Client: My target is a cutinase from a sordariomycete fungus. The site combines a strand's polar backbone with greasy helix surfaces and scattered charges. How does a 74-residue minibinder satisfy all that?

Target: MVRLFNLASTKCPNAKVVAGGYSQGAALTAASIRDLDAGVRGKIVGAVLFGYTKNMQNKGQIPNYPSDRLEVFCADGDLVCTGTLIVTPAHLSYGDEAAEEAPHFLIERIRASR

Starting binder: GSYLYLNFAFEVPKDDEKAAELIKALLKKAFAFLKSEAKLLEELGGDAEELEELFEKMWEEMLEISEKFFEENS

Consultant: Yours pairs its strand with the target's, from K16 to Y22, and lays its first helix against target residues including Y94, P103 and I107. Every structure and binding effect here is computed, not measured.

Client: What is the net effect on binding of Y5->M, K14->G and D15->A together?

Consultant: A predicted net loss. Binder strand residue Y5 rests on target Q24, while in the loop K14's backbone hydrogen-bonds to target R114 and D15 grazes it. The variant has no reliable pose, so the cause is unclear. The starting binder remains the current lead.

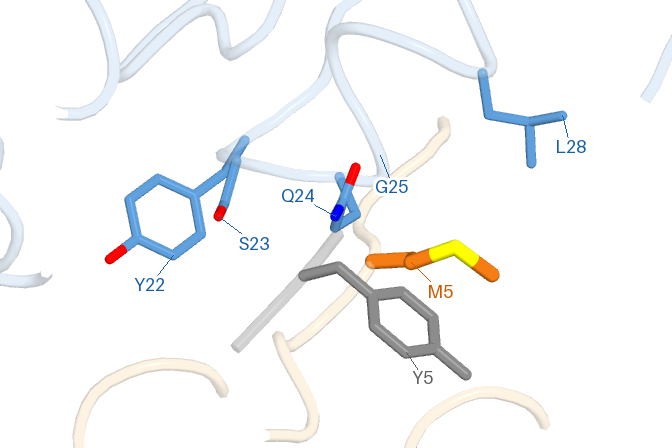
Y5->M near target Y22, Q24 and L28, with the old side chain gray, the new one orange and target residues blue. Throughout, dashed lines are the polar contacts of just the one model drawn; some don't hold up in repeat predictions, and the text doesn't count them.

Client: Gain, loss or no change from V12->I?

Consultant: No real change is predicted, so it is set aside. This loop residue keeps its backbone hydrogen bond to target K16 and its packing on K16, V18 and I110, but loses V17. The extra carbon seems merely tolerated.

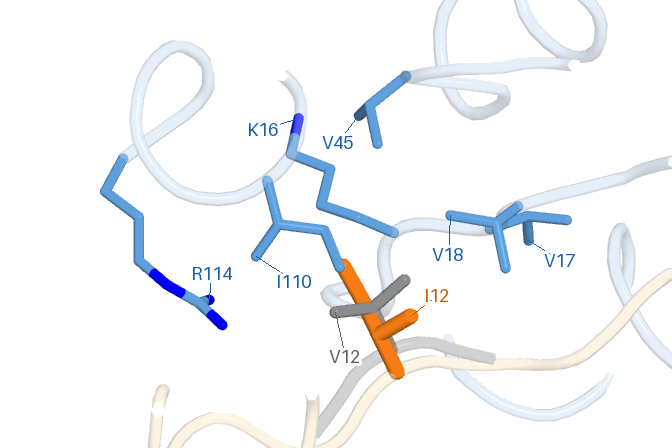
V12->I beside target K16, V17, V18 and I110.

Client: Is complex formation favoured or disfavoured by Y5->R with F10->Y?

Consultant: Neither, in the prediction, though an uncertain pose leaves doubt. In the current lead's strand, Y5 touches target Q24 and F10 pairs with target V18 through its backbone. The new contacts cannot be read, and neither substitution is kept.

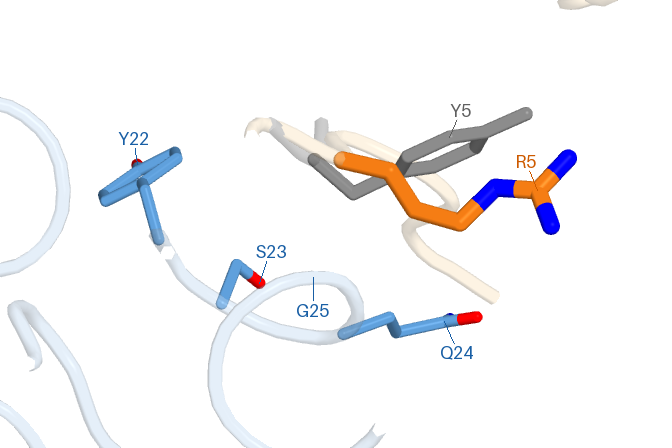
Y5->R near target Y22, S23, Q24 and G25.

Client: How does K35->R look for binding?

Consultant: Promising: predicted binding improves, and this design becomes the current lead. Neither side chain at this first-helix position holds a steady target contact. Elsewhere, binder A19 gains target I110 and binder I23 gains target V18, so the benefit may be indirect.

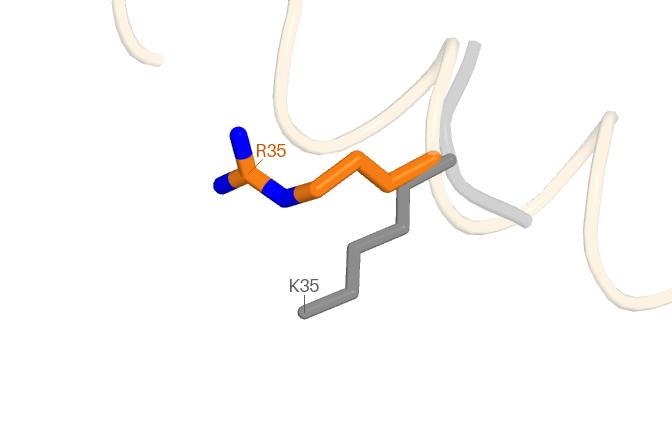
K35->R, with no target residue close enough to draw.

Client: Does A9->Y strengthen or weaken the complex?

Consultant: It is expected to do neither, and is dropped. On the binder strand, alanine touches target L4, whereas tyrosine lies against target F5 and A19. The ring fits, apparently trading one nonpolar contact for others of similar worth.

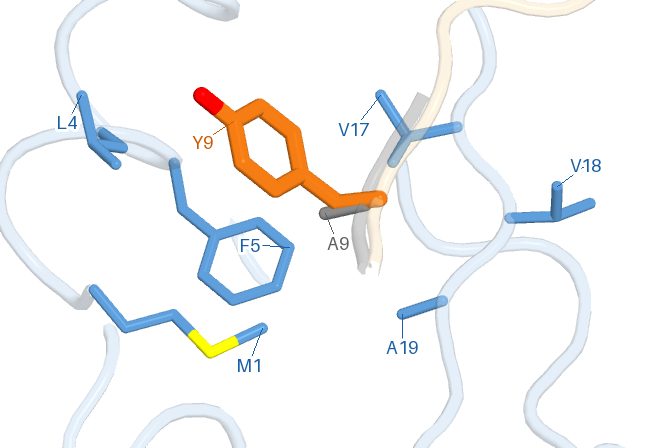
A9->Y near target L4, F5 and A19.

Client: Does I23->Q retain, exceed or fall short of the current lead's binding?

Consultant: It falls far short in the prediction, with no dependable pose. From the first helix, I23 nestles among target V18, P103, L106 and I110. That hydrophobic patch probably offers a buried amide little to replace its hydrogen bonds to water.

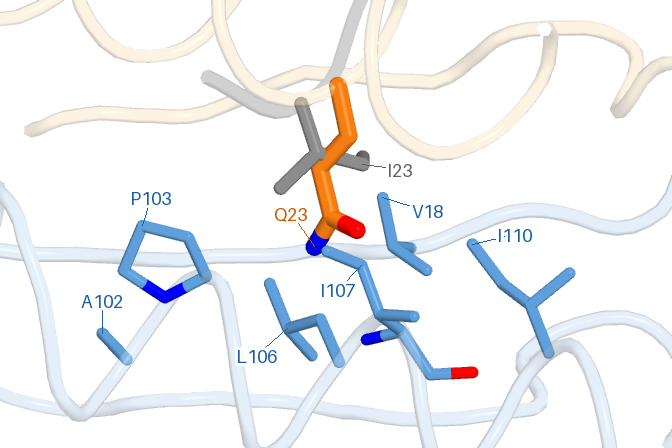
I23->Q facing target V18, P103, L106 and I110.

Client: What is the net effect of F10->L with I23->T?

Consultant: A large predicted loss, again without a trustworthy pose. Threonine is smaller and more polar than the isoleucine filling that patch, which makes it a suspect. However, binder F10, which pairs with target V18, changes too, so the blame cannot be assigned.

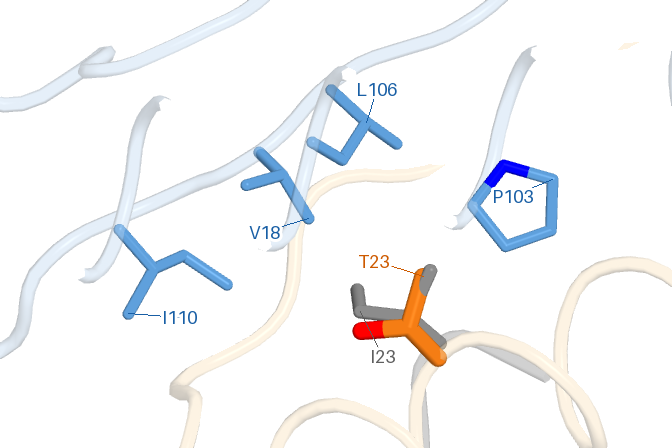
I23->T facing target V18, P103, L106 and I110.

Client: Gain, loss or no change from F31->A with E37->L?

Consultant: A large predicted gain, making this the current lead. Both sit in the first helix. F31 presses on target F50, Y94 and A98, while alanine touches A98 and A99. E37 has no steady partner, but leucine packs against target Y22 and L92. Binder I23 and K24 also reach target I107, though binder L27 loses target A102. Less bulk may let the helix settle while leucine buries nonpolar surface, but their contributions are inseparable.

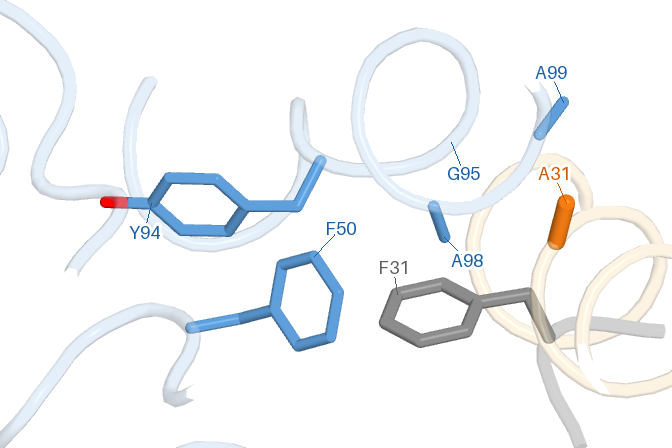
F31->A near target F50, Y94, A98 and A99.

Client: Is complex formation favoured or disfavoured by I23->V?

Consultant: Disfavoured, as modelled. Valine keeps target P103, L106 and I107 but loses V18 and I110, and the binder loop loses its backbone hydrogen bonds to target R114. Being hydrophobic seems insufficient without the reach to span the patch, so isoleucine stays.

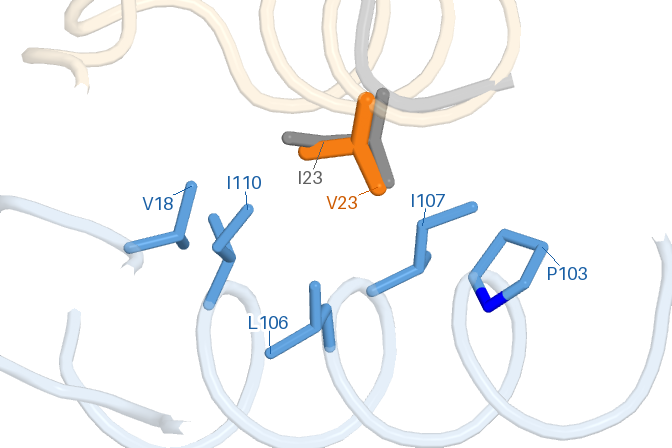
I23->V among target V18, P103, L106, I107 and I110.

Client: How does A9->L look?

Consultant: Poor: predicted binding deteriorates. Alanine now touches target F5, and leucine adds L4 and V17, but binder V12 loses its packing on target V18. Since the larger tyrosine is tolerated in an earlier design, leucine's branched shape may matter more than its size.

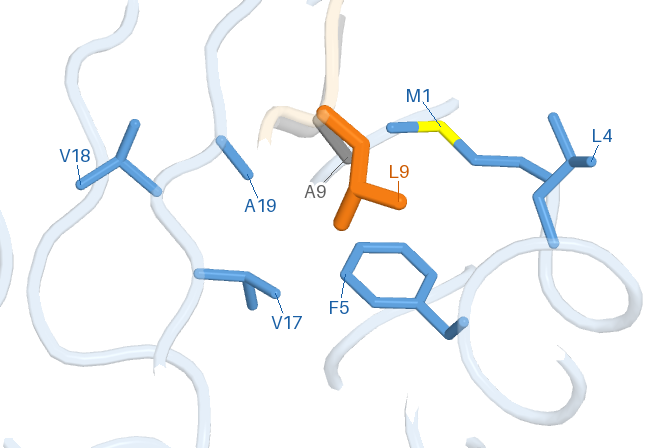
A9->L near target L4, F5, V17 and V18.

Client: Do Y5->R, V12->I and D16->P together strengthen or weaken the complex?

Consultant: They are predicted to strengthen it, and all enter the current lead. R5 keeps target Q24 and G25 but loses L28, and I12 again gives up target V17. At the first helix's start, P16 packs on target R114 in place of aspartate's salt bridge. The loop's hydrogen bonds to R114 go too, while binder E17 gains a salt bridge to target R111. Proline often suits helix starts, and the other substitutions appear earlier in neutral designs, but nothing isolates its effect.

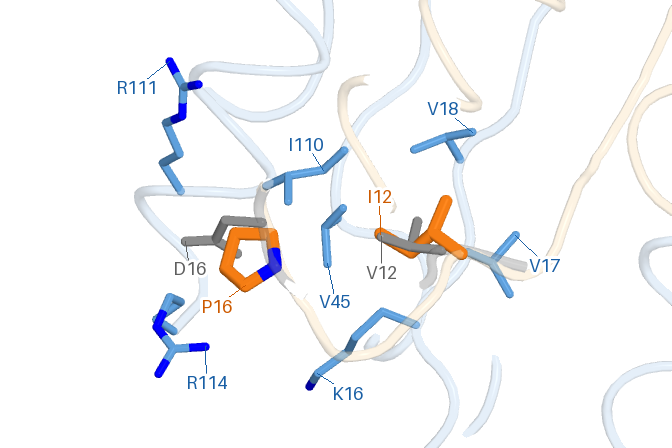
V12->I and D16->P near target K16, V18, I110, R111 and R114.

Client: Does K28->Q retain, exceed or fall short of the current lead's binding?

Consultant: It retains it, by prediction, and is not adopted. Lysine at this first-helix position has no steady partner and glutamine only brushes target A99, so the charge seems dispensable.

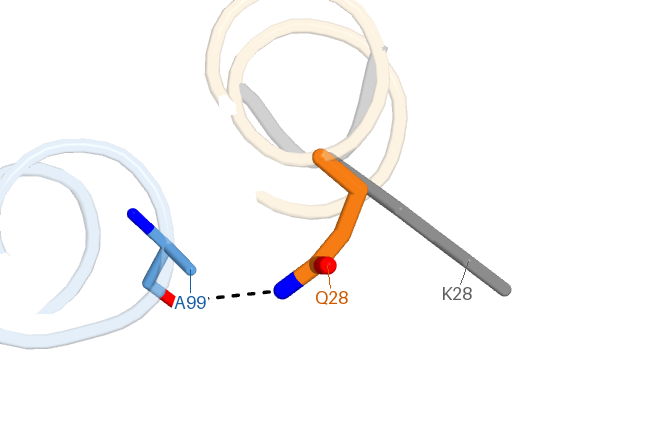
K28->Q near target A99.

Client: What is the net effect of E17->D, A30->V and L51->M?

Consultant: A large predicted loss. In the first helix, D17 preserves the salt bridge to target R111, and V30 skims target A98 where alanine has no steady contact. Position 51, in the second helix, stays off the target. Elsewhere, binder L4 loses its hydrogen bond to target S23, binder A38 loses target L92, and binder F55 loses target Y22. Despite some new contacts, this suggests shifted packing, with no identifiable culprit.

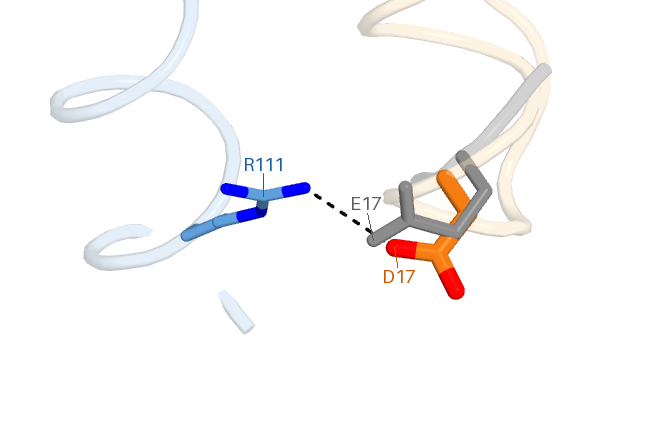
E17->D beside target R111.

Client: Gain, loss or no change from L37->Y with L63->K?

Consultant: A large loss is predicted. Tyrosine touches target Y22 and L92, as leucine does, and second-helix position 63 has no steady target contact either way. Binder L4 and F55 again lose target S23 and Y22, respectively. The ring may crowd its neighbours, or lysine may unsettle the binder's fold.

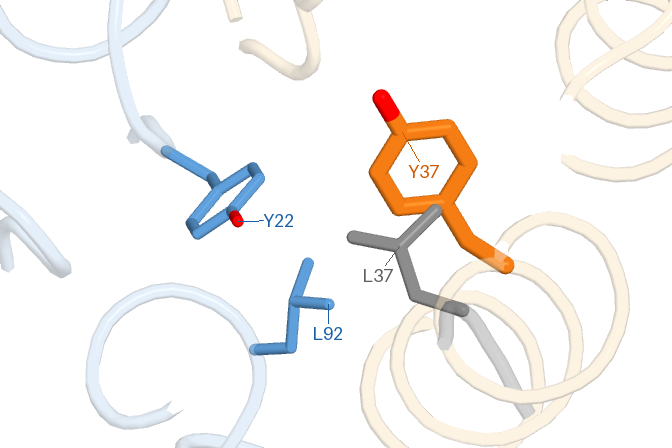
L37->Y against target Y22 and L92.

Client: Is complex formation favoured or disfavoured by G1->L, L34->I and E50->K?

Consultant: Strongly disfavoured in the prediction. The terminal leucine finds target Q24 and L85, unlike glycine, and second-helix position 50 stays out of contact. In the first helix, I34 keeps target Y94 but swaps Y22 for G95, and binder F55 also loses Y22. Uncovering that ring may be costly, though the substitutions cannot be judged separately.

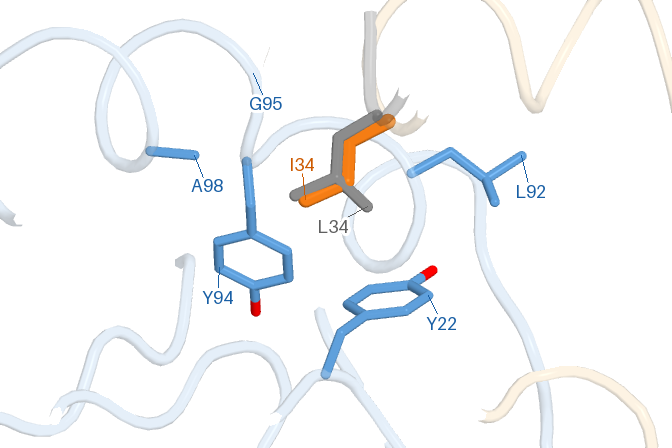
L34->I near target Y22, Y94 and G95.

Client: How do N7->D, I23->L and R35->Y look together?

Consultant: Poor: modelled binding declines. On the strand, D7 keeps target G25 but trades L28 for M1. L23 loses target P103 and I107. In the current lead, R35 forms a salt bridge with target D96, which tyrosine replaces with a hydrogen bond and packing. Poorer shape fit or the lost charge pair could each contribute.

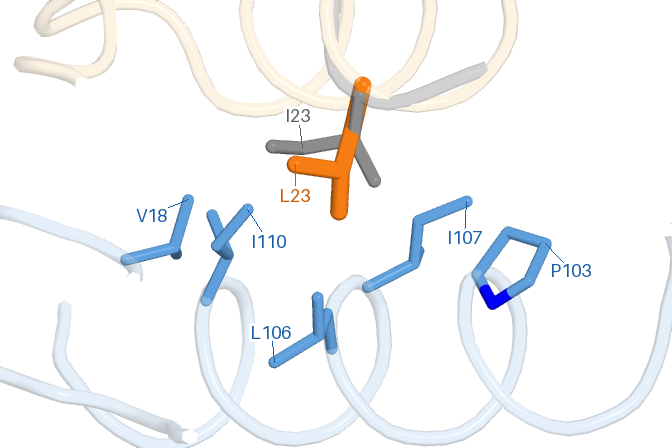
I23->L among target V18, P103, L106, I107 and I110.

Client: Which design is best overall?

Consultant: The one carrying Y5->R, V12->I, D16->P, F31->A, K35->R and E37->L. Its predicted binding is far better than the starting binder's, with a confidently modelled interface.

Final binder: GSYLRLNFAFEIPKDPEKAAELIKALLKKAAAFLRSLAKLLEELGGDAEELEELFEKMWEEMLEISEKFFEENS

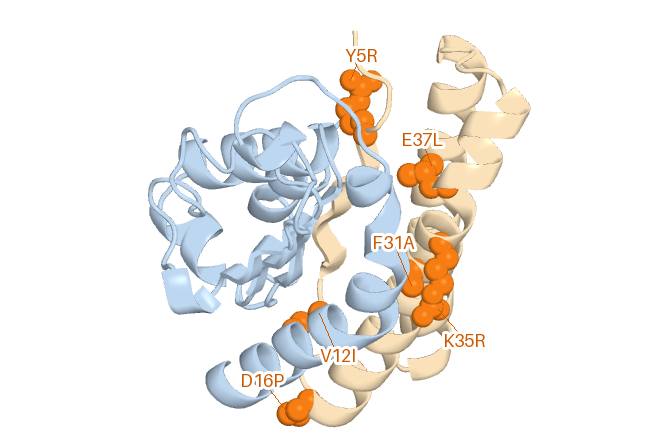
The final complex, with the target pale blue, the binder pale orange and side chains differing from the start as orange spheres.

Client: So what does this target want from a binder?

Consultant: The predictions favour backbone pairing from binder positions 4, 6, 8, 10 and 12 to target Q24, Y22, G20, V18 and K16. The clearest side-chain preference is isoleucine at binder 23, spanning the hydrophobic patch from target V18 to I110. Less certainly, they favour alanine at 31 together with leucine at 37, and binder L34, L37 and F55 covering target Y22. Binder E17 and R35 complement target R111 and D96, and P16 belongs to a favoured combination. They argue against polar or shorter side chains at 23, leucine at 9, and combinations that pull binder F55 off target Y22.